Redesigning a nanobody against neuroendocrine convertase 1

The target was the P/Homo B domain of mouse neuroendocrine convertase 1.

Target sequence: NVPEKKECVVKDNNFEPRALKANGEVIVEIPTRACEGQENAIKSLEHVQFEATIEYSRRGDLHVTLTSAVGTSTVLLAERERDTSPNGFKNWDFMSVHTWGENPVGTWTLKITDMSGRMQNEGRIVNWKLILHGTSSQ

Starting nanobody, numbered sequentially rather than by an antibody scheme: ELQLVESGGGLVQAGGSLTVSCAASGFTFSNAIMHWSRQAPGKERELVATIFPSGWIFYADTVKGRFTISRDNAKNTLYLQMNSLKPEDTAMYYCARPDDDDDDRLYWGQGTQVTVSG

A model of the two together, with the target as the first chain:
Amino acid sequence: NVPEKKECVVKDNNFEPRALKANGEVIVEIPTRACEGQENAIKSLEHVQFEATIEYSRRGDLHVTLTSAVGTSTVLLAERERDTSPNGFKNWDFMSVHTWGENPVGTWTLKITDMSGRMQNEGRIVNWKLILHGTSSQ
Amino acid sequence: ELQLVESGGGLVQAGGSLTVSCAASGFTFSNAIMHWSRQAPGKERELVATIFPSGWIFYADTVKGRFTISRDNAKNTLYLQMNSLKPEDTAMYYCARPDDDDDDRLYWGQGTQVTVSG
């Protein structure tokens, strides 16, 4: 009675880690056809997961935003002043339902910023994947 | 069972060098983030250096250029090479690792004392 739920994994097997700048931003563009032409093609989203590995000197200083192909922005991670951890995020899952009903085909944008003022901060985004959950209808 | 055992501390004159080590067991060492931290008398524990499984390394500003963290995954051993030691480097030195499931929780060793005279 309900459309079959499907999952499309978007990743870049050739992604080179990108340095994260103290008091700056990094933008990662993620083009996708959302598994078009495959059994698991996604045409209407229910939710998305974004999984990332990030190495950072003080991870609570990071702000992470994901913008969908149609321009819907989601804050995946807000700054947390009391989180001084040097452990980064290892395969850390972020989830959003803000893109419900959207067509995912196009270029998504991940933005990572550190606006803390701590000039000694350093790190890098090591890898990521975007997991599209939805249906092939519509 | 997880164990972290530091060794190699001692007394050294200012300007000297010393290497401390941390023998690890009870977990997959090569997959772990490892830290060195230190605590001087009357002070809070402070991060000295971090090494990630990827090989990426972070140092506190107070030791950058003087200390070198390294790991030997075949021997499950973490090292801290300390050069150009200063009296303010005097502290108990601890290795630590975050828990795999709850990285707000750290496992600590017993520590090894480094005392820098002069």

All structures and binding effects here were computed, and only experiments could confirm them.

1. We begin with a mutant that combined A32P and I33D in the nanobody's CDR1 with W56R in CDR2. In the parent, meaning the best design so far, A32 had no steady contact, I33 rested against target N87, and W56 lay across target E55, E122, G123 and R124. The mutant was predicted to bind far more weakly, and the parent was kept. No reliable bound arrangement emerged. Putting charges in place of two packing side chains may have been costly, but the three substitutions could not be judged separately.

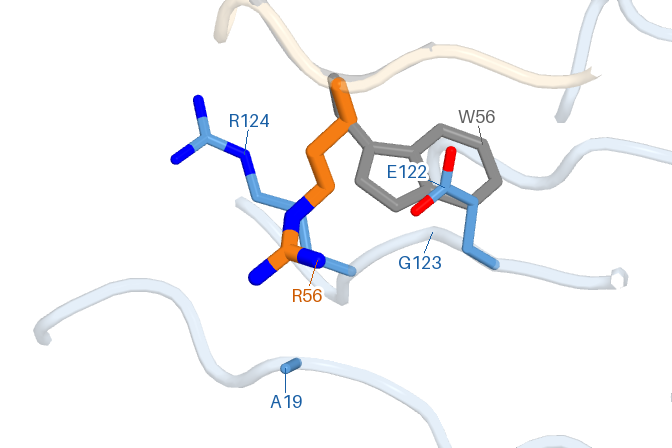
W56R is shown near target A19, E122, G123 and R124, with the old binder laid onto the new pose, the old side chain in gray, the new one in orange and target residues in blue. Only one of the repeated predictions is pictured each time, with dashes for its possible hydrogen bonds; some don't hold up in repeat predictions, and the text doesn't count them.

2. Next came I33T alone, at the CDR1 residue that leaned on target N87. This substitution was predicted to be very harmful, and it was dropped. The nanobody could no longer be placed on the target with confidence. Threonine is branched like isoleucine but smaller and more polar, so the likely lesson was that this position needed a nonpolar surface, even opposite an asparagine.

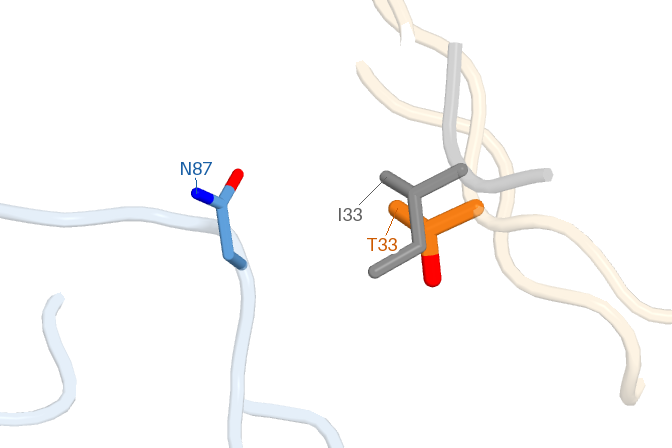
I33T is shown beside target N87.

3. This mutant changed all three binding loops, with I33N in CDR1, F52N in CDR2 and P98S in CDR3. Each of the old residues touched target N87, and F52 also reached target E55. Together the substitutions were predicted to destabilize the complex severely, so the parent stayed. The model was too uncertain to reveal new contacts. Plausibly, the polar replacements dismantled the nonpolar cradle around N87.

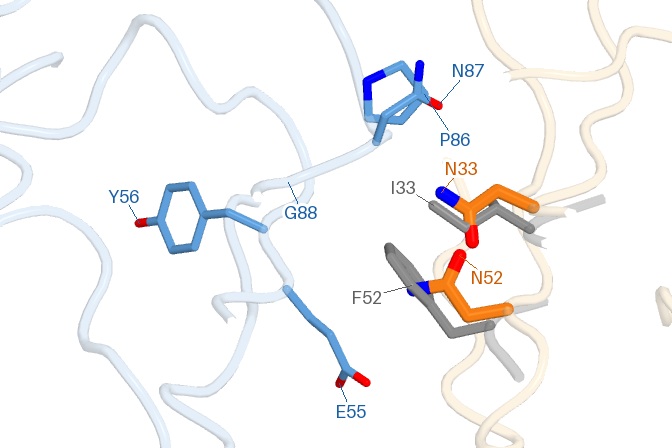
F52N and I33N are shown with target E55, Y56, P86, N87 and G88.

4. Within CDR1, F29S was paired with I33D. F29 had no lasting contact with the target, whereas I33 sat against target N87. Much weaker binding was predicted, and neither substitution was retained. There was no dependable binding geometry to inspect. A charge at position 33 fitted the trouble seen with threonine, although losing F29, a residue that often supports the loop from within, might also have mattered.

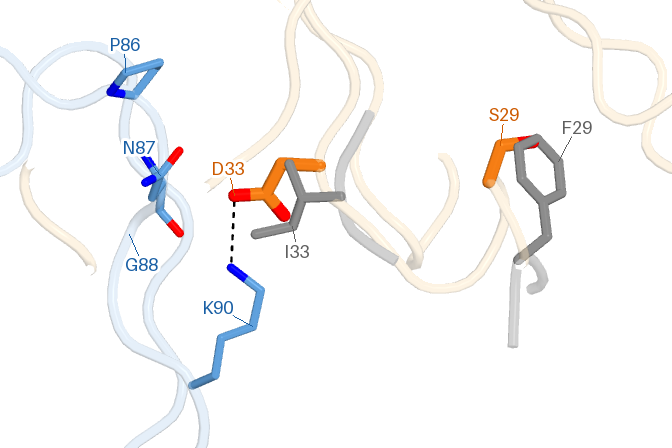
I33D and F29S are shown with target P86, N87, G88 and K90.

5. We turn to S54R in CDR2 and D103W in CDR3. S54 formed hydrogen bonds with target E55 and R124, while D103 made a salt bridge to target R59 and a backbone hydrogen bond with target N87. The pair was predicted to be highly harmful and was set aside. Where the mutant would sit was unclear. Tryptophan could not supply the salt bridge, and arginine may have been too long, or too positive, for a place beside R124.

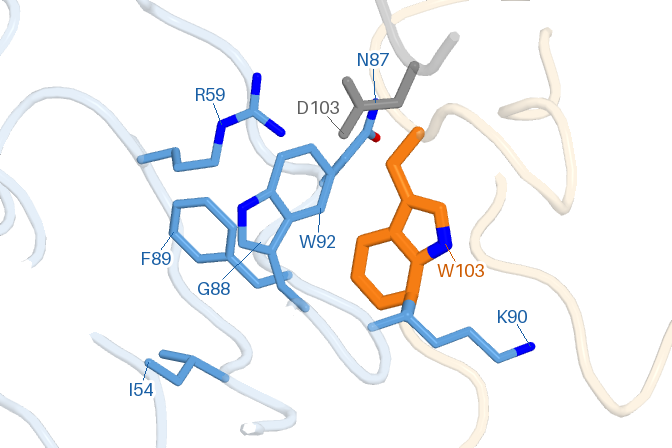
D103W is shown among target residues including R59, N87, K90 and W92.

6. The single substitution W56T replaced the large CDR2 ring that covered target E55, E122, G123 and R124. This mutant was predicted to bind more tightly, and it became the parent. T56 still touched E55 and now formed hydrogen bonds with E55 and R124. Elsewhere, nanobody T50 came into contact with target P86. A small hydroxyl-bearing side chain apparently suited this charged stretch of target strands better than tryptophan did, despite covering less of it.

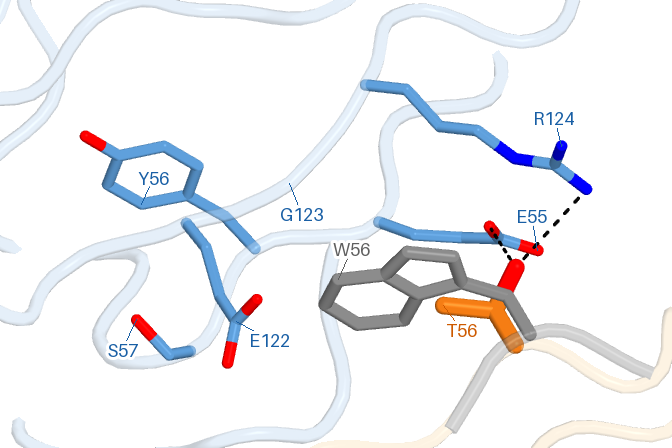
W56T is shown with target E55, Y56, S57, E122, G123 and R124.

7. On that background, I33T in CDR1 was combined with T50F in CDR2. The old side chains met neighboring residues of a target loop, I33 at N87 and T50 at P86. The combination was predicted to destabilize the complex greatly, and the parent stood. No trustworthy pose was found. Since I33T had been enough for a large predicted loss earlier, this mutant told us little about phenylalanine at position 50.

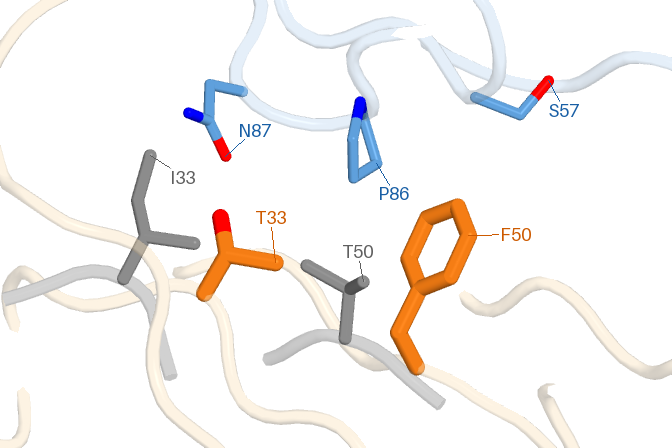
T50F and I33T are shown with target S57, P86 and N87.

8. D103E lengthened the CDR3 acid that paired with target R59 and made a backbone hydrogen bond with target N87. The mutant was predicted to bind more weakly and was not carried forward. E103 kept the salt bridge, but the bond to N87 disappeared, and neighboring nanobody D104 lost its own salt bridge to R59. The extra methylene probably shifted the loop, which suggested that reach mattered here as well as charge.

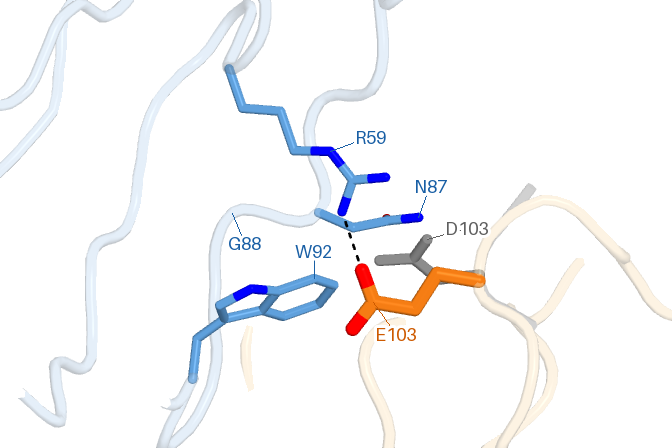
D103E is shown with target R59, N87, G88 and W92.

9. Back in CDR2, S54Y and T56K replaced the small residues that hydrogen-bonded to target E55 and R124. These substitutions were predicted to be very harmful, leaving the parent in place. The modelled complex was too doubtful for its contacts to be read. Tyrosine may have crowded the site, and lysine may have been repelled by R124, but neither was tested alone.

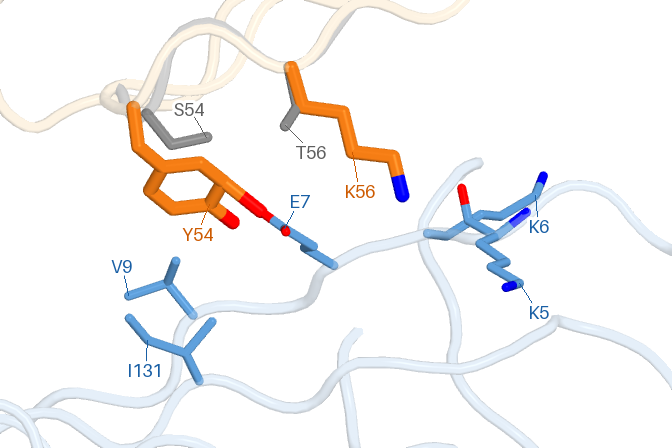
S54Y and T56K are shown near target K5, K6, E7, V9 and I131, with the old binder laid onto the new pose.

10. Another CDR2 mutant carried S54T, T56F and F58I. S54 and T56 were hydrogen-bonded to target E55 and R124, and F58 lay against target E55, Y56, S57, E122 and G123. The trio was predicted to stabilize the complex, and this mutant became the parent. T54 preserved the hydrogen bonds and added packing against E55. Nanobody F56 gave up threonine's hydrogen bonds and rested on E55, G123 and R124, while I58 touched target Y56, S57 and E122. Nanobody T50 eased away from target P86. The ring at 56 may have taken over surface vacated at 58, though no single substitution could be credited.

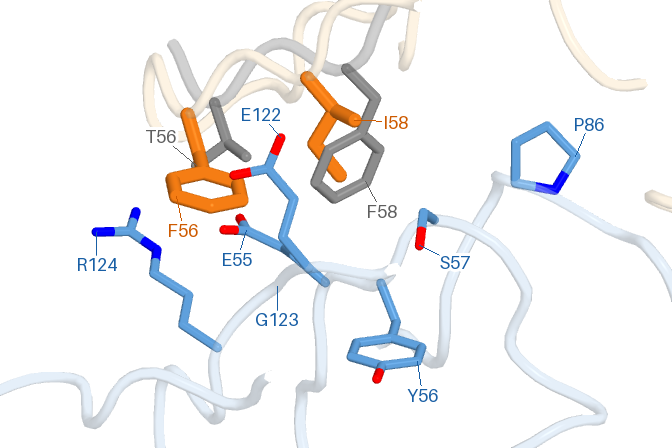
F58I and T56F are shown with target residues including E55, Y56, S57, E122, G123 and R124.

11. Then came H35S in CDR1, F56E in CDR2 and D103T in CDR3. H35 touched target P86 and hydrogen-bonded to target N87, F56 covered target E55, G123 and R124, and D103 engaged target R59 and N87. The mutant was predicted to bind far more weakly and was discarded. It had no convincing placement on the target. Possible causes included serine's short reach, a new negative charge beside E55, and the loss of the acid facing R59.

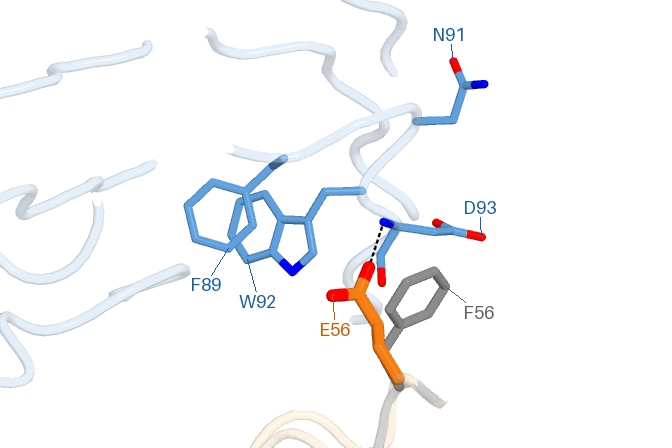
F56E is shown near target F89, N91, W92 and D93, with the old binder laid onto the new pose.

12. T54K and I58H both fell in CDR2. T54 hydrogen-bonded to target E55 and R124, and I58 sat against target Y56, S57 and E122. The pair was predicted to be strongly destabilizing, so the parent was retained. K54 only grazed E55 and R124. H58 touched S57 and E122 and hydrogen-bonded to the latter, but nanobody framework residue K64 lost its salt bridge to E122. Nanobody F56 gained contact with E122, and nanobody D103 gained a hydrogen bond to target N87. The losses at positions 54 and 64 presumably outweighed these gains.

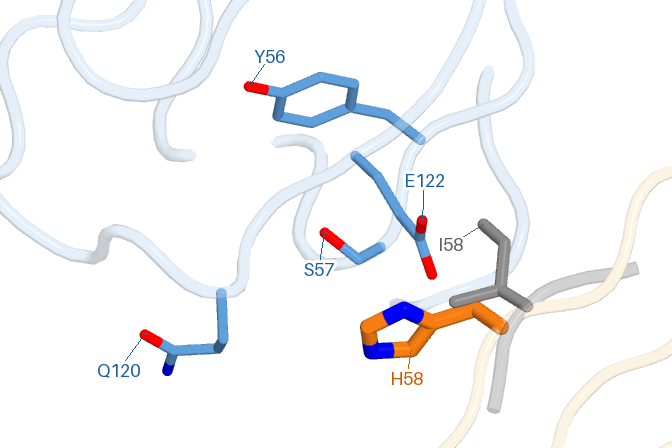
I58H is shown with target Y56, S57, Q120 and E122.

13. I33H, T50V and D103Y placed one substitution in each CDR. I33 pressed against target N87, T50 only brushed target P86, and D103 held target R59 and N87. This set was predicted to be very harmful and was not kept. No bound structure could be assigned with confidence. A polar ring at 33 and the missing charge at 103 were both reasonable suspects, while valine's effect remained unknown.

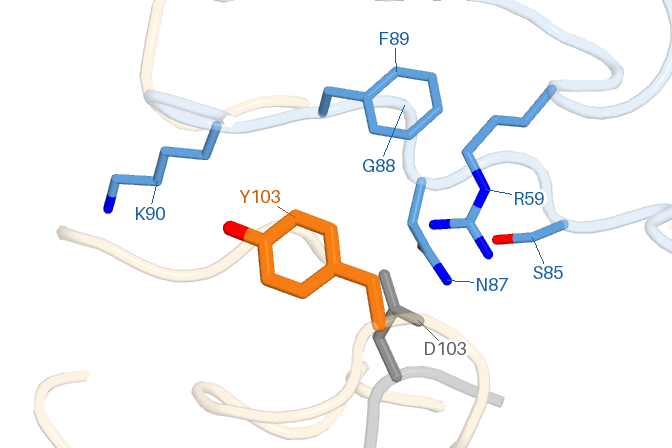
D103Y is shown with target R59, S85, N87, G88, F89 and K90.

14. I33P in CDR1 was joined by F52Y in CDR2. In the parent, I33 touched target N87 and F52 touched target E55. The mutant was predicted to bind slightly more tightly, and both substitutions were kept. P33 maintained the contact with N87. Y52 stayed against E55 and added hydrogen bonds to the backbone of target Y56 and P86. In CDR3, D103 gained contact with target W92, and R105 gained a backbone hydrogen bond with N87. Proline likely preserved the nonpolar surface while tyrosine's hydroxyl found new partners, but their contributions were not separated.

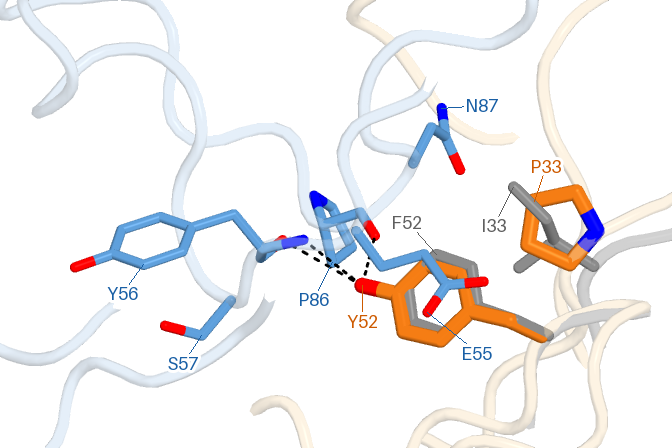
F52Y and I33P are shown with target E55, Y56, S57, P86 and N87.

That mutant was the best design overall. It differed from the start by I33P, F52Y, S54T, W56F and F58I, had a confidently modelled interface, and was predicted to bind far more tightly than the starting nanobody.

Final sequence: ELQLVESGGGLVQAGGSLTVSCAASGFTFSNAPMHWSRQAPGKERELVATIYPTGFIIYADTVKGRFTISRDNAKNTLYLQMNSLKPEDTAMYYCARPDDDDDDRLYWGQGTQVTVSG

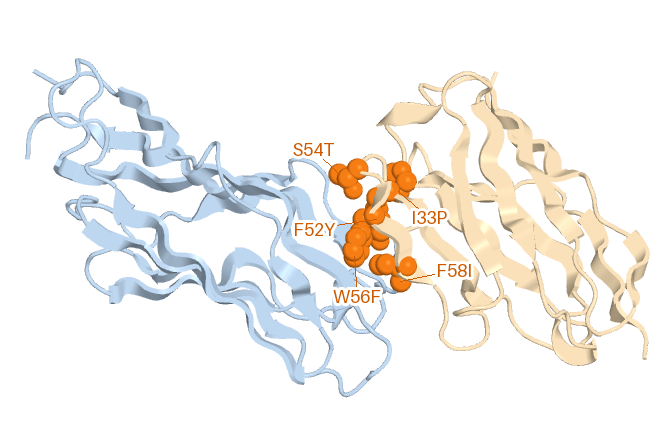
The whole final complex is shown with the target in pale blue, the binder in pale orange and the side chains that differ from the start as orange spheres.

So what did this target want from a binder? Around the target loop bearing P86 and N87, the predictions favored close nonpolar packing supported by hydrogen bonds. Nanobody P33, L47, P98 and L106 supplied packing, while H35, Y52 and CDR3 supplied hydrogen bonds. Position 33 accepted isoleucine or, alongside Y52, proline.

Along the target strands bearing E55, E122 and R124, the predictions favored a small hydroxyl side chain at nanobody position 54 and uncharged residues around it: an aromatic ring at 52, threonine or phenylalanine at 56, and a hydrophobic residue at 58. The favored designs also kept nanobody K64 opposite target E122 and nanobody D103 opposite target R59, where aspartate was preferred even to glutamate.

The predictions argued against polar or charged residues at nanobody position 33 and against replacing D103. They also disfavored bulky residues at 54 and charges at 56, although those warnings rested only on mutants with several substitutions.